The target was a GCN5-like N-acetyltransferase from Lactobacillales, possibly a single domain of the full protein. Its binding site was mainly helical, bordered by loops and a short stretch of strand, and the 77-residue minibinder met it with two helices.

Target sequence: MQLKVNATNWQRSAAFAVRMQVFVRERGLALQDEFDDQDNDGTIYAVIYHNDEPVATGRFKQLDATTMRPGRIATLASQRGNGLGAKIIIALEQVGRQHGCTQSVIHSELTAQGFYAKLGYQPSGEPFSEDGVPCILLTKQLTPVID

Starting binder sequence: MSEKIIEAFEEQVDKMFEALEELFKELKKLKKDDDDDDDKKKKKKIKELEKLIEEVIFAMLKFQLRFFRFMRKVNNQ

Predicted starting complex, target first:
Amino acid sequence: MQLKVNATNWQRSAAFAVRMQVFVRERGLALQDEFDDQDNDGTIYAVIYHNDEPVATGRFKQLDATTMRPGRIATLASQRGNGLGAKIIIALEQVGRQHGCTQSVIHSELTAQGFYAKLGYQPSGEPFSEDGVPCILLTKQLTPVID
Amino acid sequence: MSEKIIEAFEEQVDKMFEALEELFKELKKLKKDDDDDDDKKKKKKIKELEKLIEEVIFAMLKFQLRFFRFMRKVNNQ
Repeated sequence: MQLKVNATNWQRSAAFAVRMQVFVRERGLALQDEFDDQDNDGTIYAVIYHNDEPVATGRFKQLDATTMRPGRIATLASQRGNGLGAKIIIALEQVGRQHGCTQSVIHSELTAQGFYAKLGYQPSGEPFSEDGVPCILLTKQLTPVID
Repeated sequence: MSEKIIEAFEEQVDKMFEALEELFKELKKLKKDDDDDDDKKKKKKIKELEKLIEEVIFAMLKFQLRFFRFMRKVNNQ
């Protein structure tokens, strides 16, 4: 398997295919809610390829000079349980460090909290409902020793 | 192998994204319209447009996979 992180249209095409399969086909999300205006020419995606086929992805976003917010984390059903989501998040965190980020914030479904906790994310605030789905804000400090 | 071939394929991917963006704009217009006339026709148009968007996304992936396999064969064997 090969992990790539870039903003090319080849990468964006691969990310869109995984997200279409996972979020739209499997989960039934509306197309216009899944693909939004943060999917543009400068957007960085992490994608894992297996035999040239994309099987997992995540989207990078920088909220401000020091805060990143990864999102749209998806793994094809056939590849789940192999730690690919963790590899995606770790790769996006490295992008954030390279961009000067010291904090990562994730808007997580409550059911995914345990996955992010293993990656060092901690809850920030109370659970809330978004579009009928229980969610929680998670945060992680990305300080590689900024003294 | 040549930079011209790679550039031509990149231009095609860029144009496919332009088309895809227009399809998303059309879908957004159809879902915002609160016109009660012909609600059945509106739902049918939305479903057909959603199917076309899905087909375009997977067609772009197929295009990408074939091009990269070709480039691998040319460069390696």

All structures and effects on binding reported here were computed, and none was measured. Each mutant was made from the best design up to that point, termed the current lead, and compared with it. Replacements always refer to the binder.

## Mutant 1

When E10Q/I57S/F58D/L61E was set against the current lead, the starting design, its predicted binding was far inferior. No reliable pose was obtained. In helix 2, I57, F58 and L61 had together covered target F16, A17, M20, F35 and P54, while E10 in helix 1 had lain against target W10. Polar and acidic side chains probably suited the hydrophobic patch poorly, although no replacement was isolated.

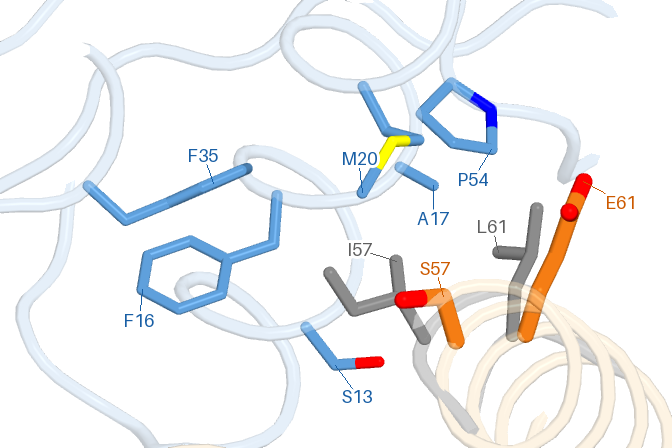
I57S and L61E are laid onto the earlier design's pose near target F16, A17, M20 and P54, with old side chains gray, new ones orange and target residues blue. Throughout, dashed lines are the polar contacts of just the one model drawn; a bond that most other predictions lack is treated as absent in the text.

## Mutant 2

For E11K/F24L/Q64N/R72K, predicted binding was weaker than that of the current lead. In helix 2, N64 kept the hydrogen bond to target S13 but lacked the one Q64 had made to the backbone of target W10, perhaps because asparagine is shorter. L24 still met target F35, K72 preserved the salt bridge to target D52, and position 11 remained off the interface.

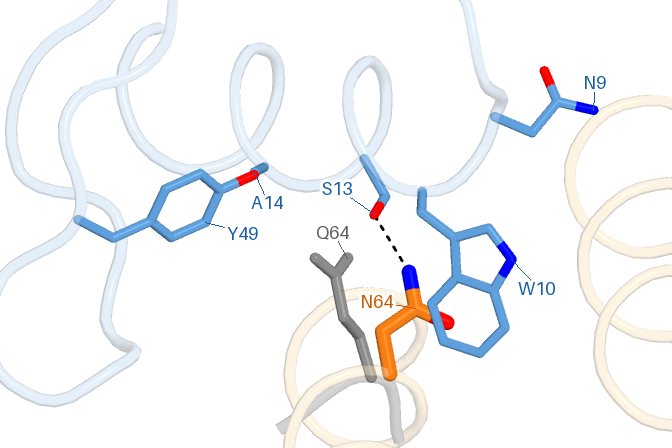
Q64N is shown with target W10 and S13.

## Mutant 3

K4E/F24K/F68T/R69A rendered the binder much less potent in the prediction. In helix 1, F24 had rested on target F35, which lysine only grazed, suggesting that this position needed a hydrophobic side chain. In helix 2, position 68 moved from target W10 to D52. Neither K4 nor R69 had made substantial contact.

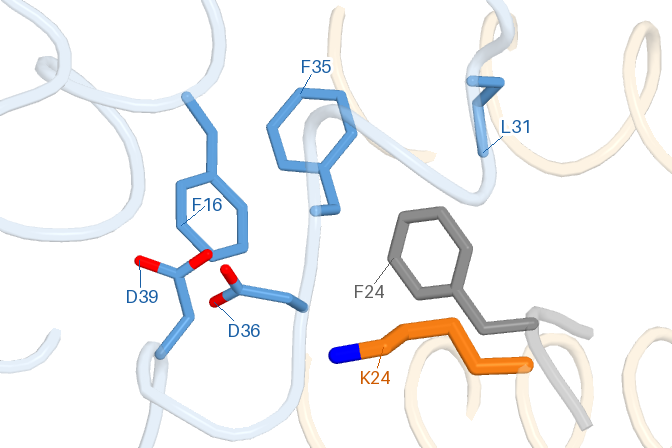
F24K is shown with target F35, D36 and D39.

## Mutant 4

With E10Q/L20N/I57V/F68Y, computed binding came out weaker than for the current lead. N20 gave up the leucine's contact with target F16, and the smaller V57 no longer reached target F35. Q10 only brushed target W10, and Y68 left that ring for target D52. Thinner coverage of these aromatic residues plausibly accounted for the decline.

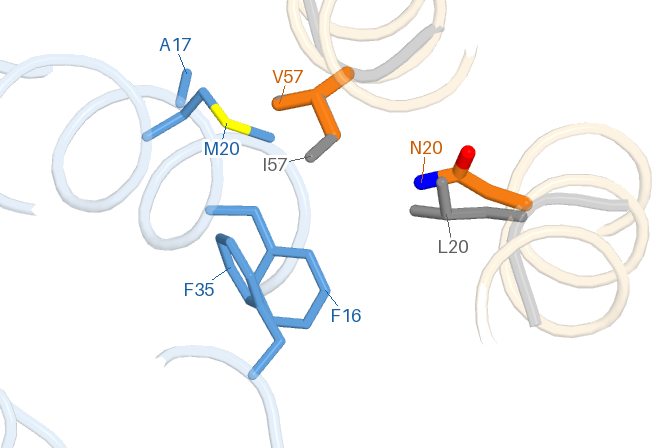
I57V and L20N are shown with target F16, A17, M20 and F35.

## Mutant 5

F17Y/E54P/F58L/L65I was predicted to be a major setback. The complex could not be placed with confidence. Binder F17 had spanned target N9, R12, S13 and F16, and binder E54 had formed a salt bridge with target R25. Proline removed that charge and may have distorted helix 2, but the accompanying replacements could also have contributed.

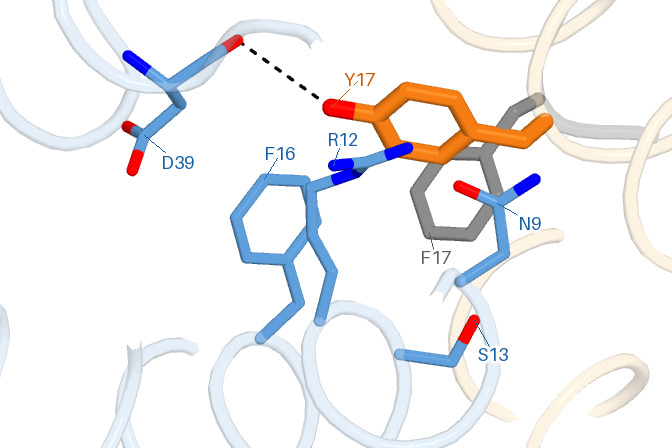
F17Y is shown with target N9, R12, S13 and F16.

## Mutant 6

The binder bearing Q64N alone was predicted to engage the target less tightly than the current lead. As in mutant 2, asparagine retained its packing on target W10 and its hydrogen bond to target S13, but lost the bond to the W10 backbone. In this background, the extra methylene of glutamine apparently supplied useful reach.

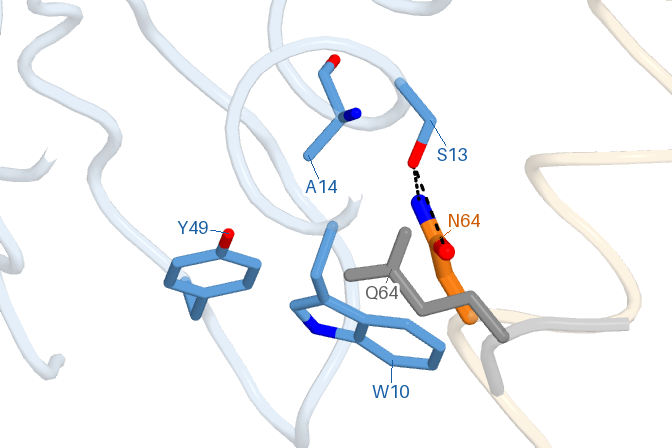
Q64N is shown with target W10, S13 and A14.

## Mutant 7

Set against the current lead, L65R was found to be superior in predicted binding. In helix 2, leucine had lain against the acidic target residues D52 and E53 without complementing their charge. Arginine still packed against E53 and added a salt bridge to it, the likely source of the gain. Binder F68 shifted from target W10 to Y49 and D52, and binder K31 lost its hydrogen bond to target Q32. L65R was carried forward.

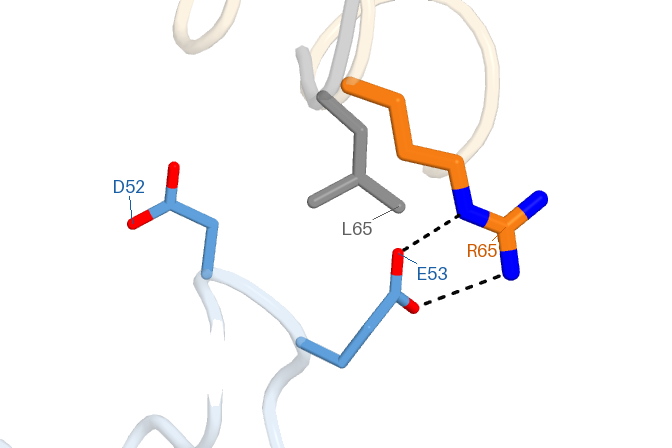
L65R is shown with target D52 and E53.

## Mutant 8

The computed binding of E11L/K15Q/K31V/F63L was stronger than that of the current lead. V31, in helix 1, packed against target Q32 as lysine had, and L63, in helix 2, took over the phenylalanine's contact with target W10. Positions 11 and 15 made no persistent contact before or after. The contacts did not explain the gain, and all four replacements were carried forward together.

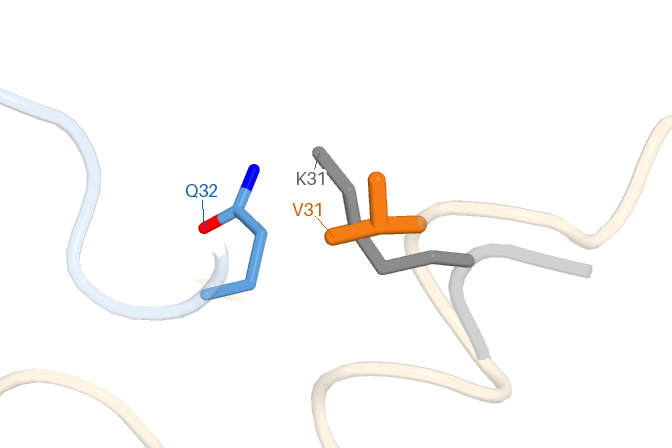
K31V is shown with target Q32.

## Mutant 9

F9L/L20R/Q64R/F67E was predicted to make the binder far less potent than the current lead. R64 gained a hydrogen bond to target Y49, and R20 reached target F35 as well as F16. However, R20 and E67 placed charges against aromatic surfaces, target F16 and W10 respectively, which may have outweighed the new contacts. L9 scarcely met target W10, and the salt bridge between binder E21 and target R12 disappeared.

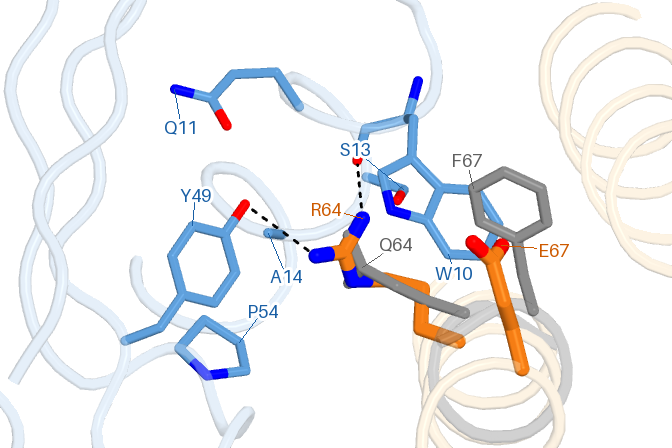
Q64R and F67E are shown with target W10, A14 and Y49.

## Mutant 10

With E21H/L27Y/V31D/F58N, modelled binding came out weaker than for the current lead. In helix 1, Y27 added contact with target L31, and D31 hydrogen-bonded to target Q32. Against this, H21 lost the salt bridge to target R12, and N58 abandoned the surface formed by target M20, Q21 and R25. The peripheral gains seemingly could not offset these losses.

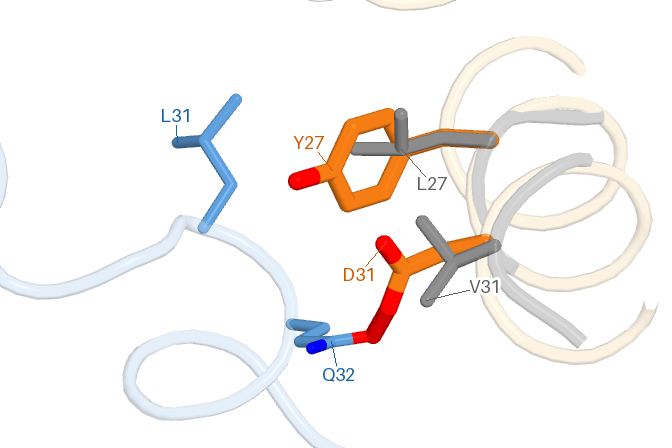
L27Y and V31D are shown with target L31 and Q32.

## Mutant 11

E10A/F17Y/E50H/E54R was, by prediction, a large step backward. The charge reversal at position 54 turned a salt bridge with target R25 into a close approach of two positive groups, a probable penalty. A10 lost the glutamate's hydrogen bond and packing with target W10. Y17 hydrogen-bonded to target R12 but left S13 and F16, and binder E21 lost its pairing with R12. H50 added a hydrogen bond to target Q32.

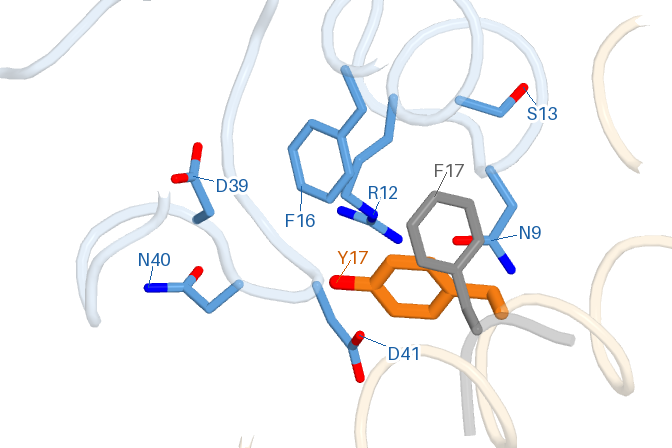
F17Y is shown with target N9, R12, S13 and F16.

## Mutant 12

The binder bearing L27S/I53M/F67Y/F68Q was expected to engage the target far less tightly than the current lead. S27 hardly reached target Q32, and Q68 kept contact with target D52 but not Y49. M53 and Y67 retained their respective partners, target L31 and W10. These modest changes did not readily explain so large a decline.

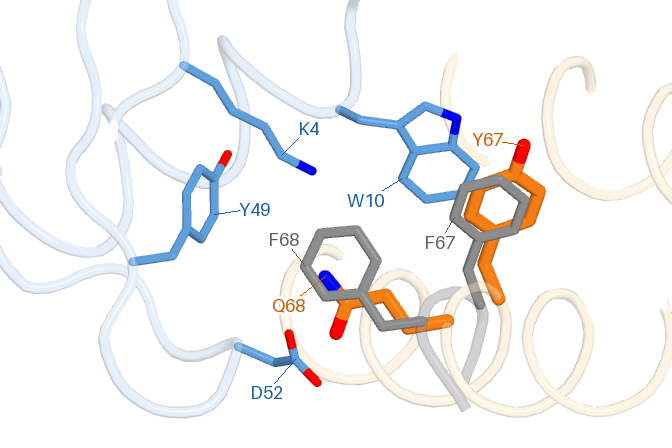
F68Q and F67Y are shown with target W10, Y49 and D52.

## Mutant 13

Compared with the current lead, F9L/E10D/E21D/L61E showed inferior predicted binding. D10 kept the hydrogen bond to target W10 but lost its packing, whereas L9 still met that ring and D21 still paired with target R12. E61 placed a carboxylate against the nonpolar target residues A17 and P54, close to the acidic E53. This may have been why binder R65 lost its salt bridge to E53.

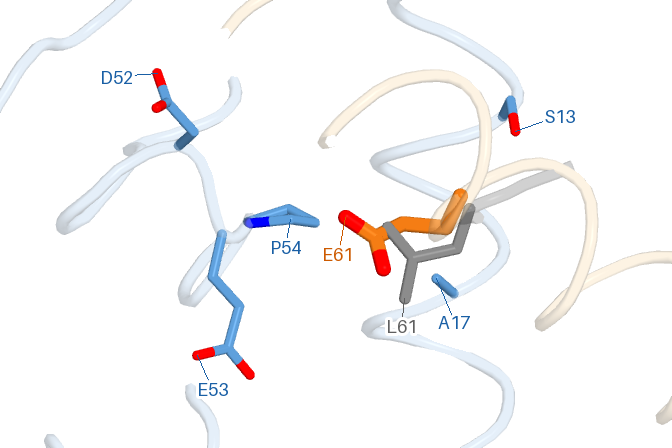
L61E is shown with target A17, E53 and P54.

## Mutant 14

For F17Q, predicted binding was on par with that of the current lead. In helix 1, glutamine kept the contacts with target N9 and R12 while giving up those with S13 and F16. The aromatic ring therefore appeared dispensable, despite its broad footprint. The lead was unchanged and retained F17.

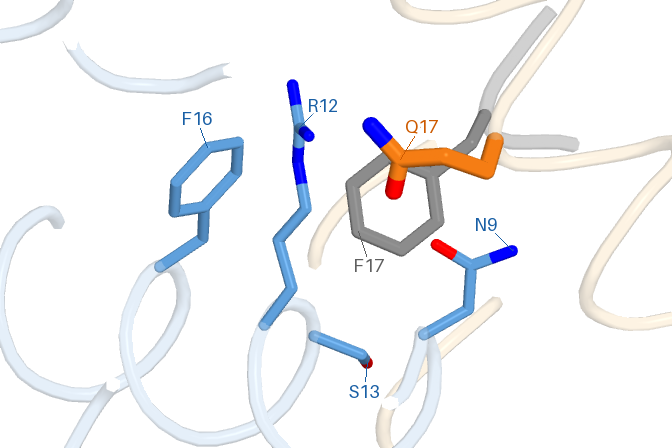
F17Q is shown with target N9, R12, S13 and F16.

## Mutant 15

I57L left the binder less potent than the current lead in the model. Leucine still met target F16 and M20 but lost A17 and F35. Nearby, binder L20 lost target F16, and binder F58 lost target M20 and Q21. Because the two isomers are similar in size and hydrophobicity, the result suggested that the branching of isoleucine fitted this patch better.

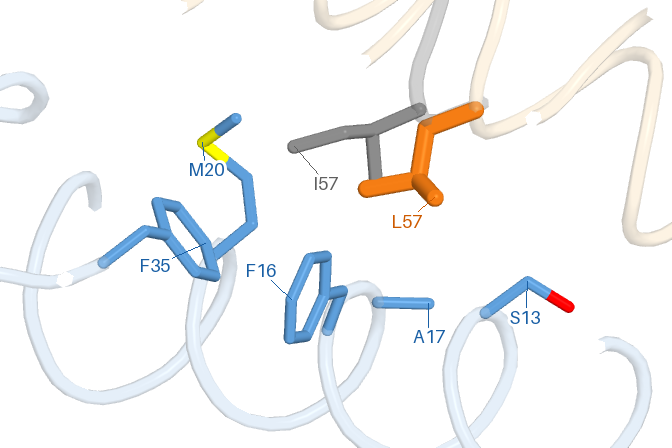
I57L is shown with target F16, A17, M20 and F35.

## Mutant 16

With I57F/F58Y/L63N/R65Q, predicted binding came out much weaker than for the current lead. All four replacements lay in helix 2. F57 missed target A17, Y58 made no lasting contact, and N63 only skimmed target W10. Q65 exchanged the salt bridge to target E53 for a hydrogen bond. The bulkier F57 may have disturbed the central packing, but its effect could not be separated from the others.

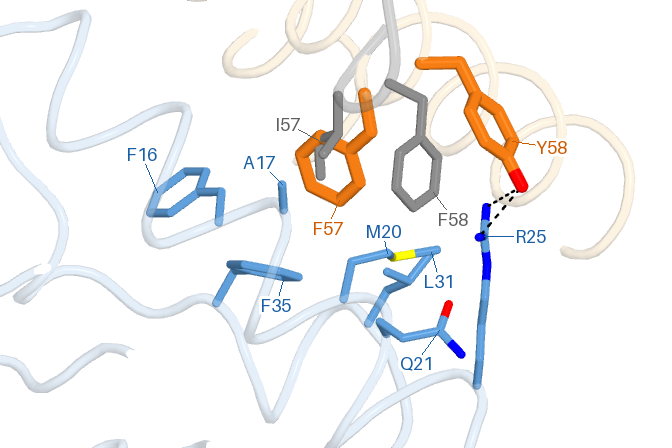
I57F and F58Y are shown with target F16, A17, M20 and R25.

## Mutant 17

S2N/F24L/Q64N/F68T was predicted to be an improvement on the current lead. N64 now hydrogen-bonded to both target S13 and the backbone of target W10, whereas the lead's Q64 bonded only to the latter. L24 kept target F35 but lost F16, T68 kept target D52 but lost Y49, and N2 remained off the interface. Binder K28 gained contact with target Q32 and a hydrogen bond to the backbone of target F35.

Q64N alone had lowered predicted binding, and F24L and F68T had each appeared in an unfavorable combination. A context-dependent adjustment of the fit was therefore a plausible explanation, with no single replacement earning the credit. All four were carried forward.

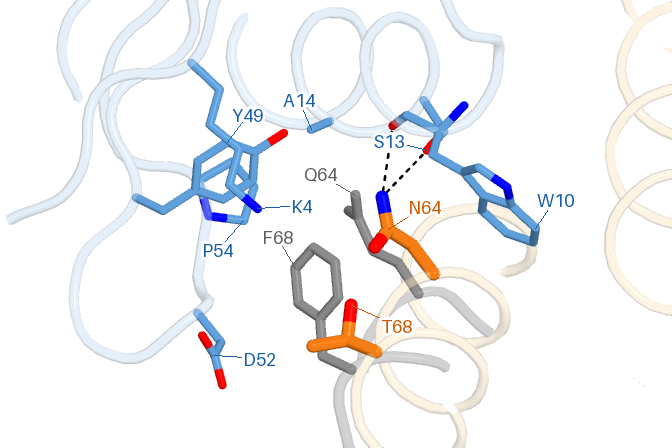
Q64N and F68T are shown with target W10, S13, Y49 and D52.

## Mutant 18

The binder bearing E50Q was predicted to engage the target about as tightly as the current lead. In helix 2, glutamine retained the packing against target L31 and added a hydrogen bond to target Q32, while binder L27 lost contact with L31. Neither the charge nor the extra bond seemed to matter much here, and E50 was kept.

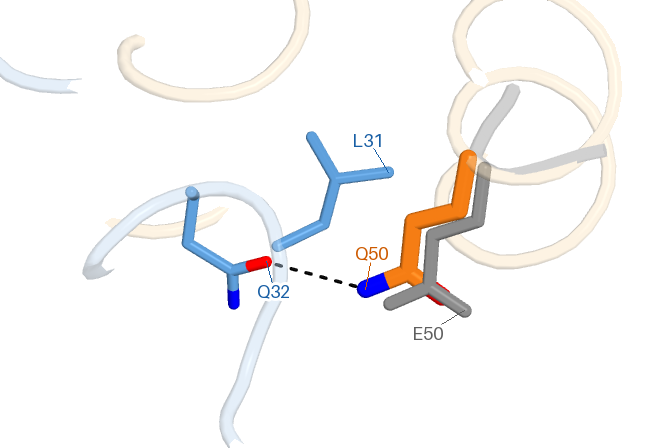
E50Q is shown with target L31 and Q32.

## Mutant 19

When F9L alone was set against the current lead, its predicted binding was indistinguishable. In helix 1, leucine packed against target W10 as phenylalanine had, so an aliphatic side chain apparently sufficed. This also suggested that the declines of mutants 9 and 13 arose mainly from their other replacements. F9 was retained.

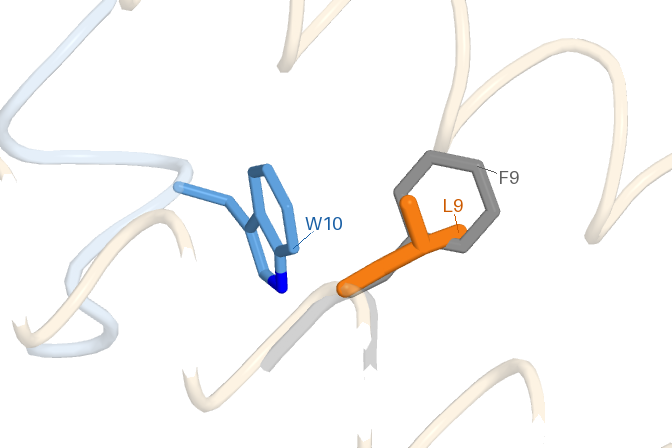
F9L is shown with target W10.

## Requirements of the site

The best design was mutant 17, which carried S2N/E11L/K15Q/F24L/K31V/F63L/Q64N/L65R/F68T relative to the start. Its modelled interface was confident, and its predicted binding was far better than that of the starting design.

Final binder sequence: MNEKIIEAFELQVDQMFEALEELLKELKKLVKDDDDDDDKKKKKKIKELEKLIEEVIFAMLKLNRRFTRFMRKVNNQ

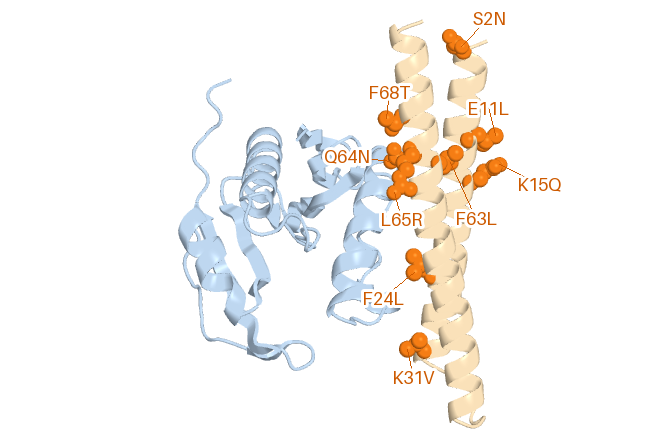
The final complex is shown with the target pale blue, the binder pale orange and side chains that differ from the start as orange spheres.

The predictions favored hydrophobic coverage of target F16, A17, M20 and F35 by binder L20, L24, I57, F58 and L61, with isoleucine preferred at position 57. Target W10 was best surrounded by nonpolar side chains at binder positions 9, 63 and 67, together with E10 and a hydrogen-bonding amide at 64 whose preferred length depended on context. Around these patches, the favored designs paired opposite charges: binder E21 with target R12, E54 with target R25, R72 with target D52 and, most clearly supported, R65 with target E53. Binder positions 9, 17 and 50 tolerated leucine, glutamine and glutamine, respectively.

The predictions disfavored reshaping I57 and, on the evidence of combined replacements only, placing polar or charged groups on the hydrophobic patches, or proline or arginine at binder position 54. Additional hydrogen bonds near target Q32 brought no evident predicted benefit.